Q: The target is a DUF5082 domain-containing protein from Bacillota: MTLASYYSLLRKKGEELQRVYHCEAKLLNSQAEFQAYQRFVMEPELSSNTWDGKKAEKFQQIRHEDMLESYQDMMEQQFSVVFDQLSAKANDIKEEINLIRQMIAQLEAQQAEQ

The starting binder is a nanobody, with both chains numbered sequentially: QVQLVESGGGLVQAGGSLRLSCAASGRSLGGDGMGWFRQAQGKEREFVATIRLSDGRTYYTNSVKGRFTISRDDATNTVYLQMNSLKPEDTAIYYCAAVFILFESSREFLYVVGYWGQGTQVTVSS

Backbone model:
Amino acid sequence: MTLASYYSLLRKKGEELQRVYHCEAKLLNSQAEFQAYQRFVMEPELSSNTWDGKKAEKFQQIRHEDMLESYQDMMEQQFSVVFDQLSAKANDIKEEINLIRQMIAQLEAQQAEQ
Amino acid sequence: QVQLVESGGGLVQAGGSLRLSCAASGRSLGGDGMGWFRQAQGKEREFVATIRLSDGRTYYTNSVKGRFTISRDDATNTVYLQMNSLKPEDTAIYYCAAVFILFESSREFLYVVGYWGQGTQVTVSS
């Protein structure tokens, strides 16, 4: 392979890596939006000065928090799986880039000797 | 999960100095360099300087050579940009970035930006 073809392949691999980074950035934004939404849902809308109202408000708040916590854990596990997949793909691309860089360095050394 | 936080921007008179800091935290996809970029009003974001994390090798755009110095502190995972002899033309929003260096030689410097910071304003008055 020529130096020009290795540079072209290197640029293509750089574009692949950029797309992985872009995808991760979008995922981070989605995660942040999800976490902000969870804070909205946990705010109580009821207020009461009666004993029954305070007791009902506390019981409702505890059950609400338990349900949201379970949902939040499930969604964070889904985010973690996708982040791991993106990381693995980025690492594969980086390994390919490093091999291409080594081939370029070898060819440049050979051409300098000629 | 990767966060880059810039600090140290501000207003300075021509000929003055500023030191920008960029603290990196969180999960990393494994960039091999850190860099500074800048964007003046009405212009495209441009490369300023990079430092390769493995060996500390630095690269600068021509307009800042001899005036700006990029450095790092591995213990705190912080990268610095020391800006001396500032000119009004240096006025811009400065961005820290995590980069992956594709190739570097005397003729070509190729990179991919993985993550951007939010930016810090530097204003140099005449």

A: All structures and binding outcomes here are predictions, with no experiment behind them.

Q: Binder L29 in CDR1 rests against target Y21, E24 and S87, and F100 in CDR3 against target L17, K94 and I97. Would L29I with F100W compromise the binder's hold?

A: Yes, the predicted hold weakens, and no reliable pose emerges. Tryptophan may be too bulky there, but either mutation could be responsible.

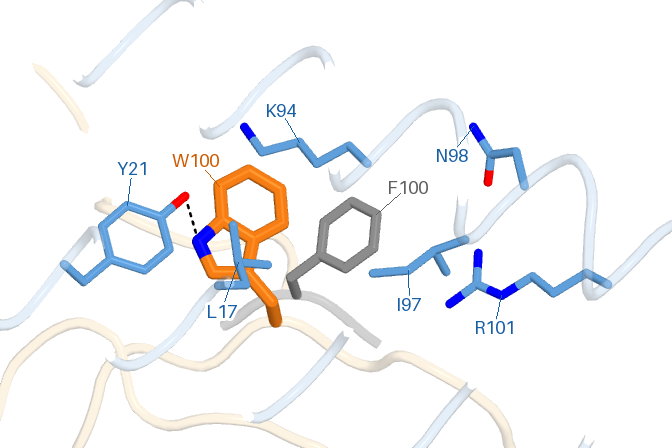
F100W beside target L17, K94 and I97, with the old side chain gray, the new one orange and target residues blue. Throughout, dashed lines are the polar contacts of just the one model drawn; a bond that most other predictions lack is treated as absent in the text.

Q: In CDR3, L102 touches target L10, G14 and I97, while Y115 hydrogen-bonds to target E24. Would you keep the L102E, Y115R variant or drop it?

A: Drop it; predicted binding suffers greatly. The pose is uncertain, but burying glutamate among nonpolar residues is probably costly.

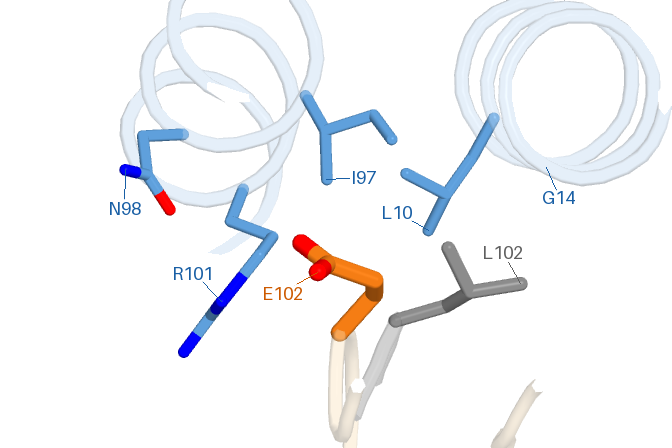
L102E laid onto the parent's pose, near target L10, G14 and I97.

Q: CDR3 residues I101 and L110 graze target R101 and R11, respectively. Does I101N with L110V enhance binding?

A: No, predicted binding is essentially unaltered. Binder N101 and G30 gain backbone hydrogen bonds to target R101 and Y21, perhaps offset by binder F103 leaving target I104.

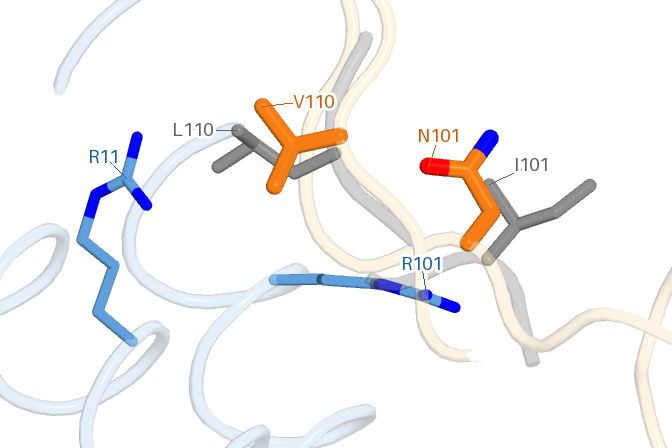
I101N and L110V with target R11 and R101.

Q: Besides packing, binder L29 makes a backbone hydrogen bond to target K94. Would L29S loosen the hold?

A: Unlikely; the modelled hold stays about the same. Serine makes no lasting contact, and binder G30 also loses its bond to K94, so these interactions seem dispensable.

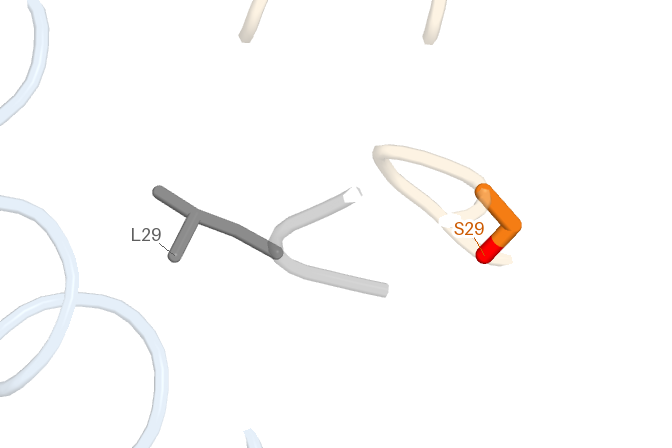
L29S, with the parent laid onto the new pose.

Q: Binder G30 has that backbone bond to target K94, and I101 skims target R101. Would you keep G30E with I101L?

A: Either way; predicted binding hardly shifts, so the parent sequence stays. The pose moves: binder L101 reaches target I97, and binder S105 and R107 reach target Y7. Binder L29 loses its packing, which may cancel the gains.

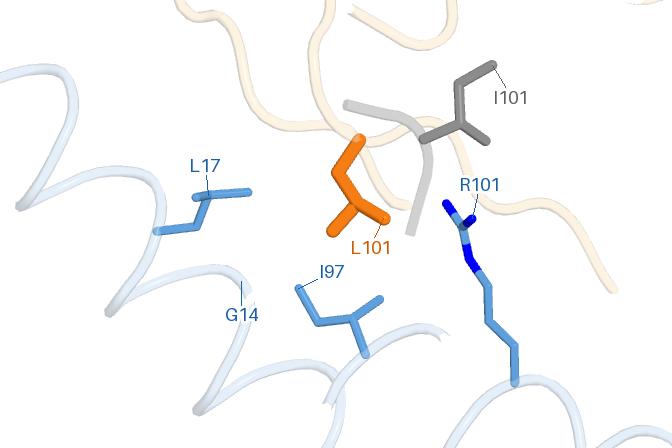
I101L with target G14, L17, I97 and R101.

Q: Does G30A with L102F enhance binding, given that G30 bonds to target K94 and L102 lies over target G14?

A: No, it reduces predicted binding and leaves the pose unresolved. The space over G14 may suit leucine better than a rigid ring, though alanine could contribute.

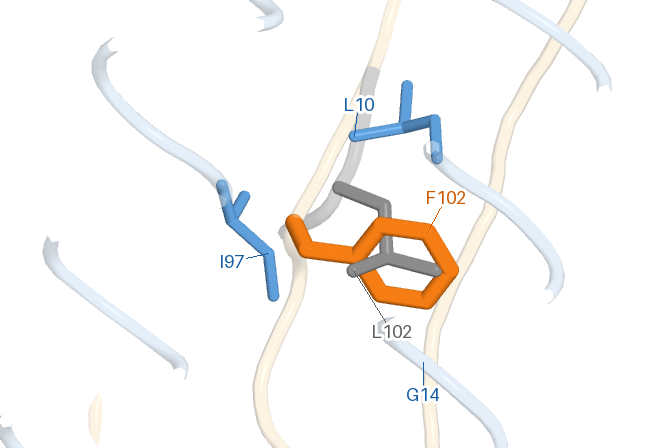
L102F with target L10, G14 and I97.

Q: Binder E108 in CDR3 forms a salt bridge with target R11. Would E108M compromise the hold?

A: Unlikely; the computed hold is much the same. Methionine packs against target Y7, which may compensate for the lost bridge.

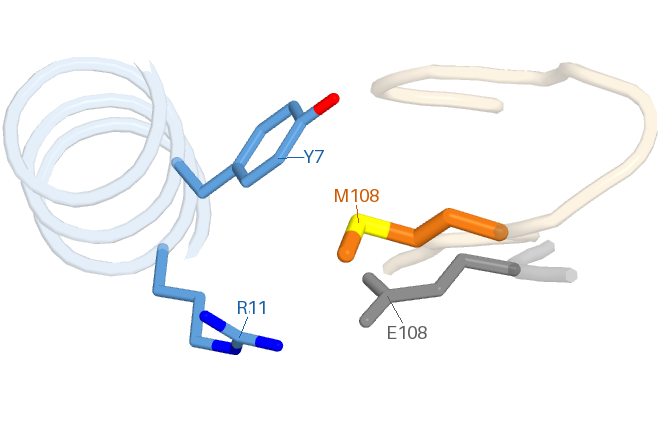
E108M with target Y7 and R11.

Q: Binder L29 touches target Y21, as does V112 in CDR3, which also meets target G14 and Q18. Keep or drop L29T with V112F?

A: Drop it; predicted binding suffers, with no dependable pose. Since position 29 tolerates serine, crowding by F112 is the likelier cause.

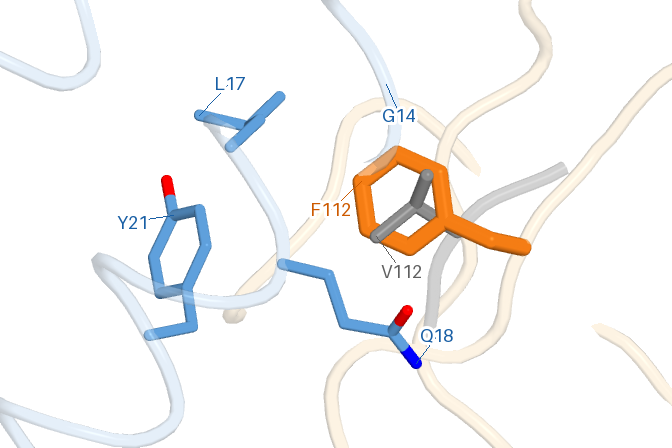
V112F with target G14, L17, Q18 and Y21.

Q: Binder S106 in CDR3 has no stable contact with the target. Does S106P enhance binding?

A: No, expected binding is about unchanged. Proline also stays clear of the target, and the loop apparently accepts its stiffness.

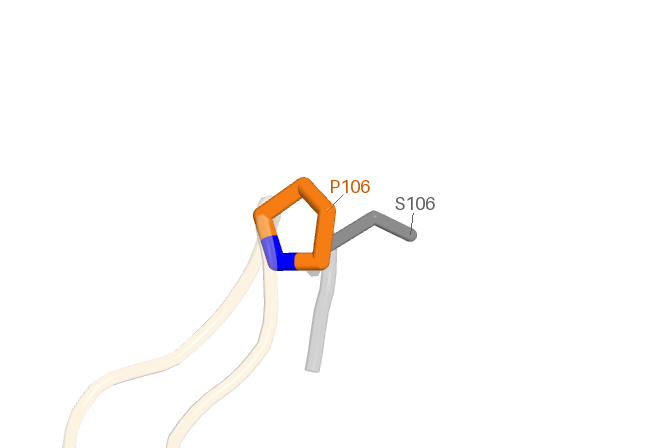
S106P in the binder.

Q: Binder R27 in CDR1 brushes target F83, and Y115 hydrogen-bonds to target E24. Would R27Y with Y115F weaken the hold?

A: Unlikely; the predicted hold is similar. Y27 has no lasting contact, while F115 lies against target E24 and L28, perhaps replacing the hydroxyl's bond with packing.

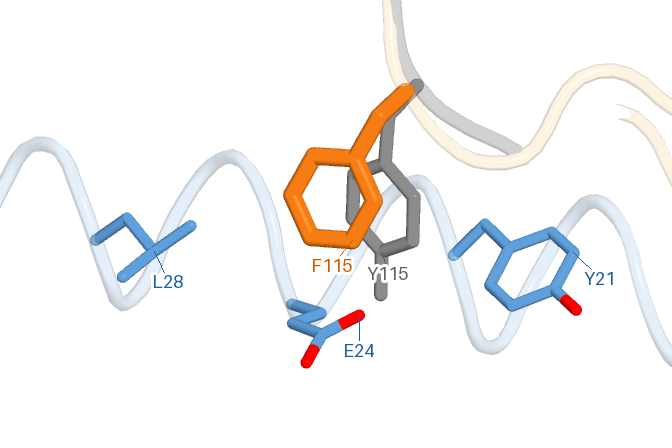
Y115F with target Y21, E24 and L28.

Q: Binder L102 covers target L10, G14 and I97, and neighbouring F103 meets target Y7, L10 and I104. Would you keep L102F with F103Y?

A: Drop it; modelled binding suffers, and the pose is unreliable. Both variants containing L102F fare worse, which casts suspicion on it without isolating it.

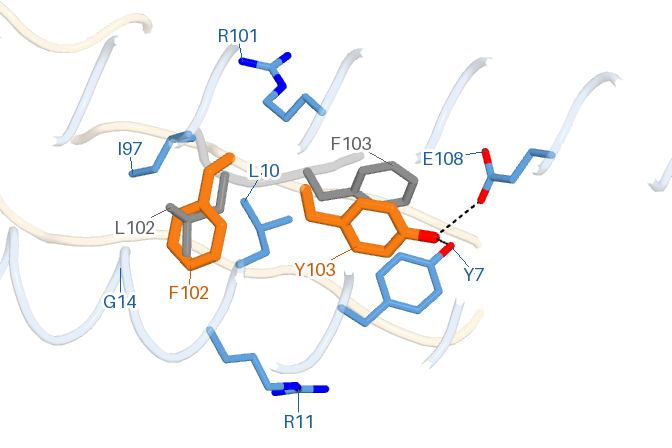
L102F and F103Y with target Y7, L10, G14 and I97.

Q: Does G30Y with F103G enhance binding? It replaces the glycine bonded to target K94 and the ring against target Y7, L10 and I104.

A: No, predicted binding barely moves. Y30 keeps the backbone bond, G103 loses the packing, and binder Q1 gains a hydrogen bond to target Q31. The contacts do not clearly explain this tolerance.

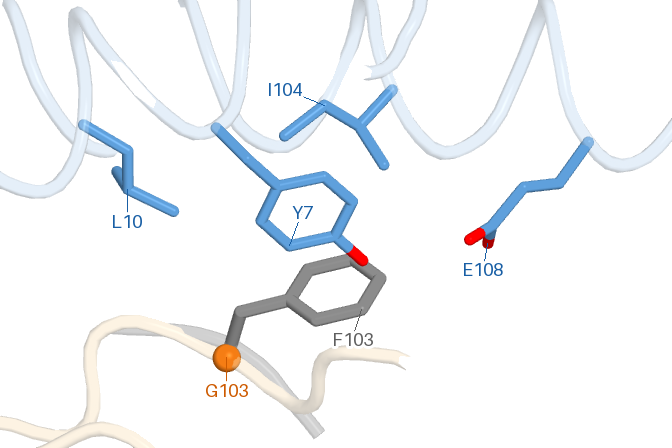
F103G with target Y7, L10 and I104.

Q: Binder L29 sits by target Y21, and F100 against target L17, K94 and I97. Would L29I with F100R compromise the hold?

A: Yes, the predicted hold weakens sharply, with no trustworthy pose. This fares worse than L29I with F100W, suggesting that arginine is poorly suited to a nonpolar patch beside positively charged K94.

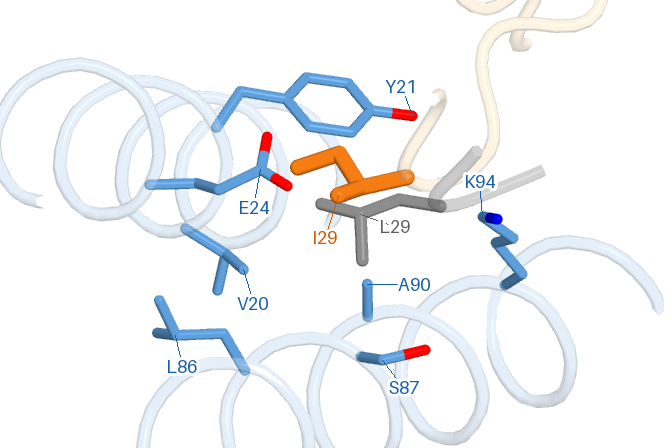
L29I with target Y21, E24, S87 and K94.

Q: Binder L29 contacts target Y21, E24 and S87, whereas I101 only grazes target R101. Keep or drop L29R with I101Y?

A: Either way; computed binding is comparable, so the starting design remains the parent sequence. R29 loses those contacts and Y101 still only grazes, suggesting that neither original side chain is essential.

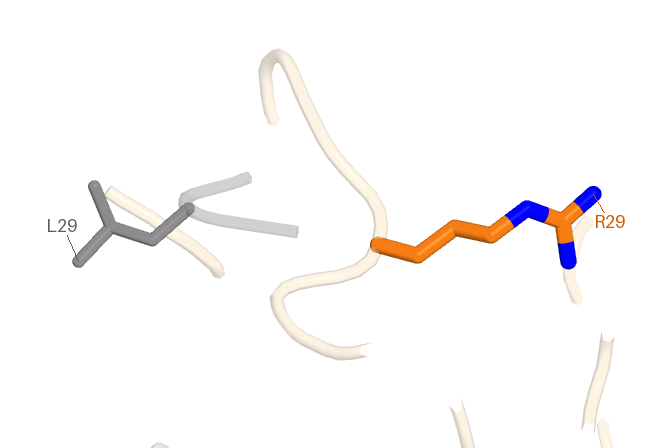
L29R, with the parent laid onto the new pose.

Q: Binder G31 in CDR1 lightly touches target Y21 and K94, while L53 in CDR2 has no consistent contact. Does G31L with L53W enhance binding?

A: Yes, it greatly enhances predicted binding and becomes the parent sequence. L31 packs against target Y21, and binder L29 gains a backbone hydrogen bond to that tyrosine. W53 stays off the interface, so leucine covering the aromatic ring is the likelier cause, though the mutations come together.

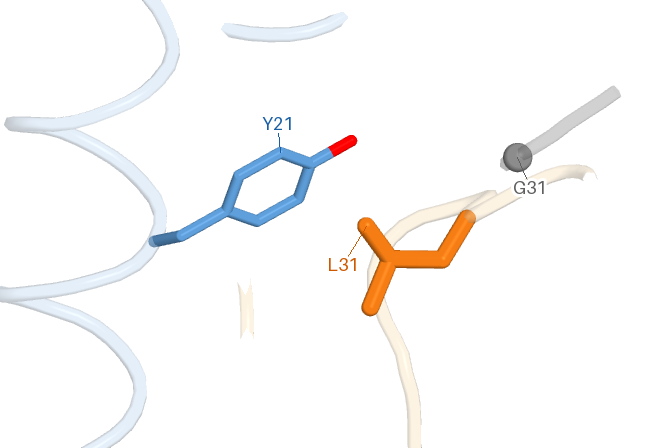
G31L with target Y21.

Q: In this parent sequence, binder E108 touches target Y7 and forms a salt bridge with target R11. Would E108I compromise the hold?

A: Unlikely; the hold is predicted to tighten, and the mutation carries forward. I108 keeps the Y7 contact and binder L110 joins it, although binder V112 loses packing against target Q18 and Y21. Since methionine makes little difference in the earlier parent, isoleucine's branched shape or the new background may matter more than removing the charge.

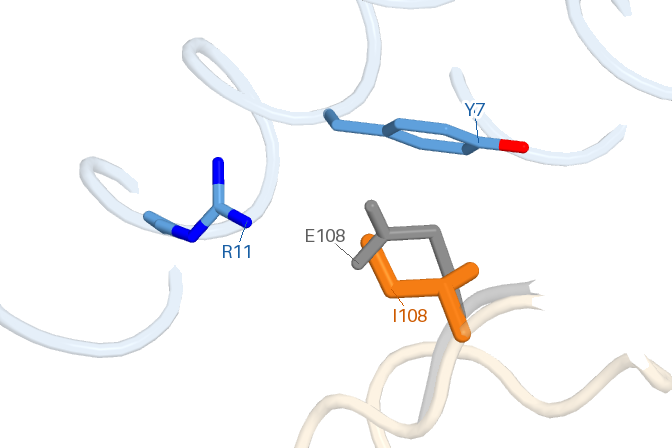
E108I with target Y7 and R11.

Q: Binder W53 lacks a steady contact, and G114 in CDR3 just reaches target Y21. Would you keep W53L with G114L?

A: Keep it; predicted binding improves. L114 packs against target Q18 and Y21 and makes a backbone hydrogen bond to target H22. Binder G30 and Y115 also engage Y21, while binder L31 leaves it. The restored L53 makes no stable contact, so the gain probably comes from filling space beside Y21.

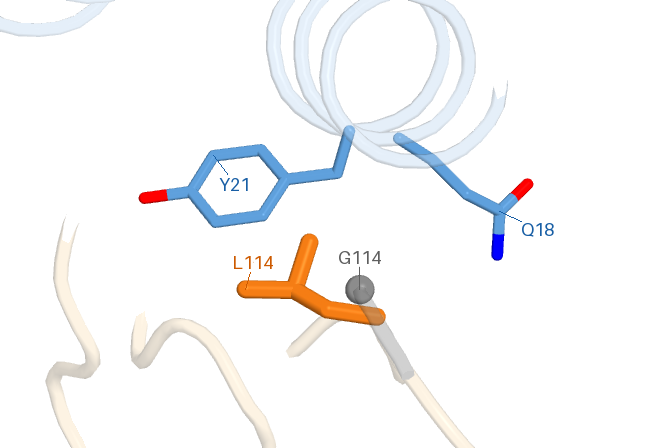
G114L with target Q18 and Y21.

Q: Which design is best overall?

A: The one carrying G31L, E108I and G114L has a confidently modelled interface and is predicted to bind far better than the start: QVQLVESGGGLVQAGGSLRLSCAASGRSLGLDGMGWFRQAQGKEREFVATIRLSDGRTYYTNSVKGRFTISRDDATNTVYLQMNSLKPEDTAIYYCAAVFILFESSRIFLYVVLYWGQGTQVTVSS

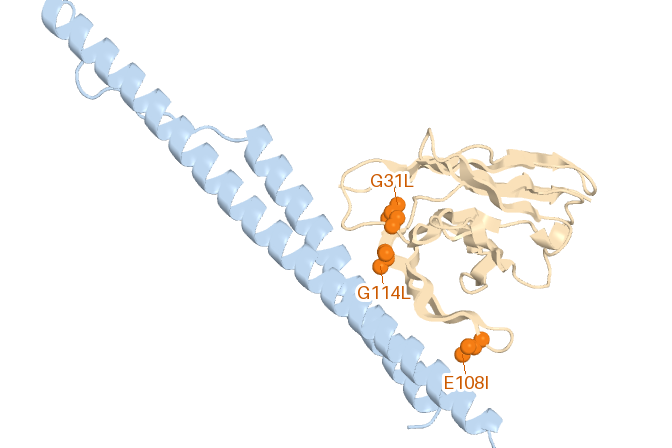
The final complex, with the target pale blue, the binder pale orange and side chains differing from the start as orange spheres.

Q: What does this target want from a binder?

A: The predictions favor nonpolar side chains along its helical face, mostly from CDR3. Binder F100 supplies a ring against target L17, K94 and I97, while the modest aliphatic side chains of binder L102 and V112 cover target G14. Around this core, they favor leucine at binder positions 31 and 114, near target Y21, and isoleucine at 108, against target Y7. Backbone hydrogen bonds to target Q18, Y21, H22, E24 and R101 complete the interface.

Binder positions 29, 101, 103 and 106 each tolerate some substitutions. The predictions argue against charge at 100 or 102 and against greater aromatic bulk at 100, 102 or 112, although each of those warnings rests on paired mutations.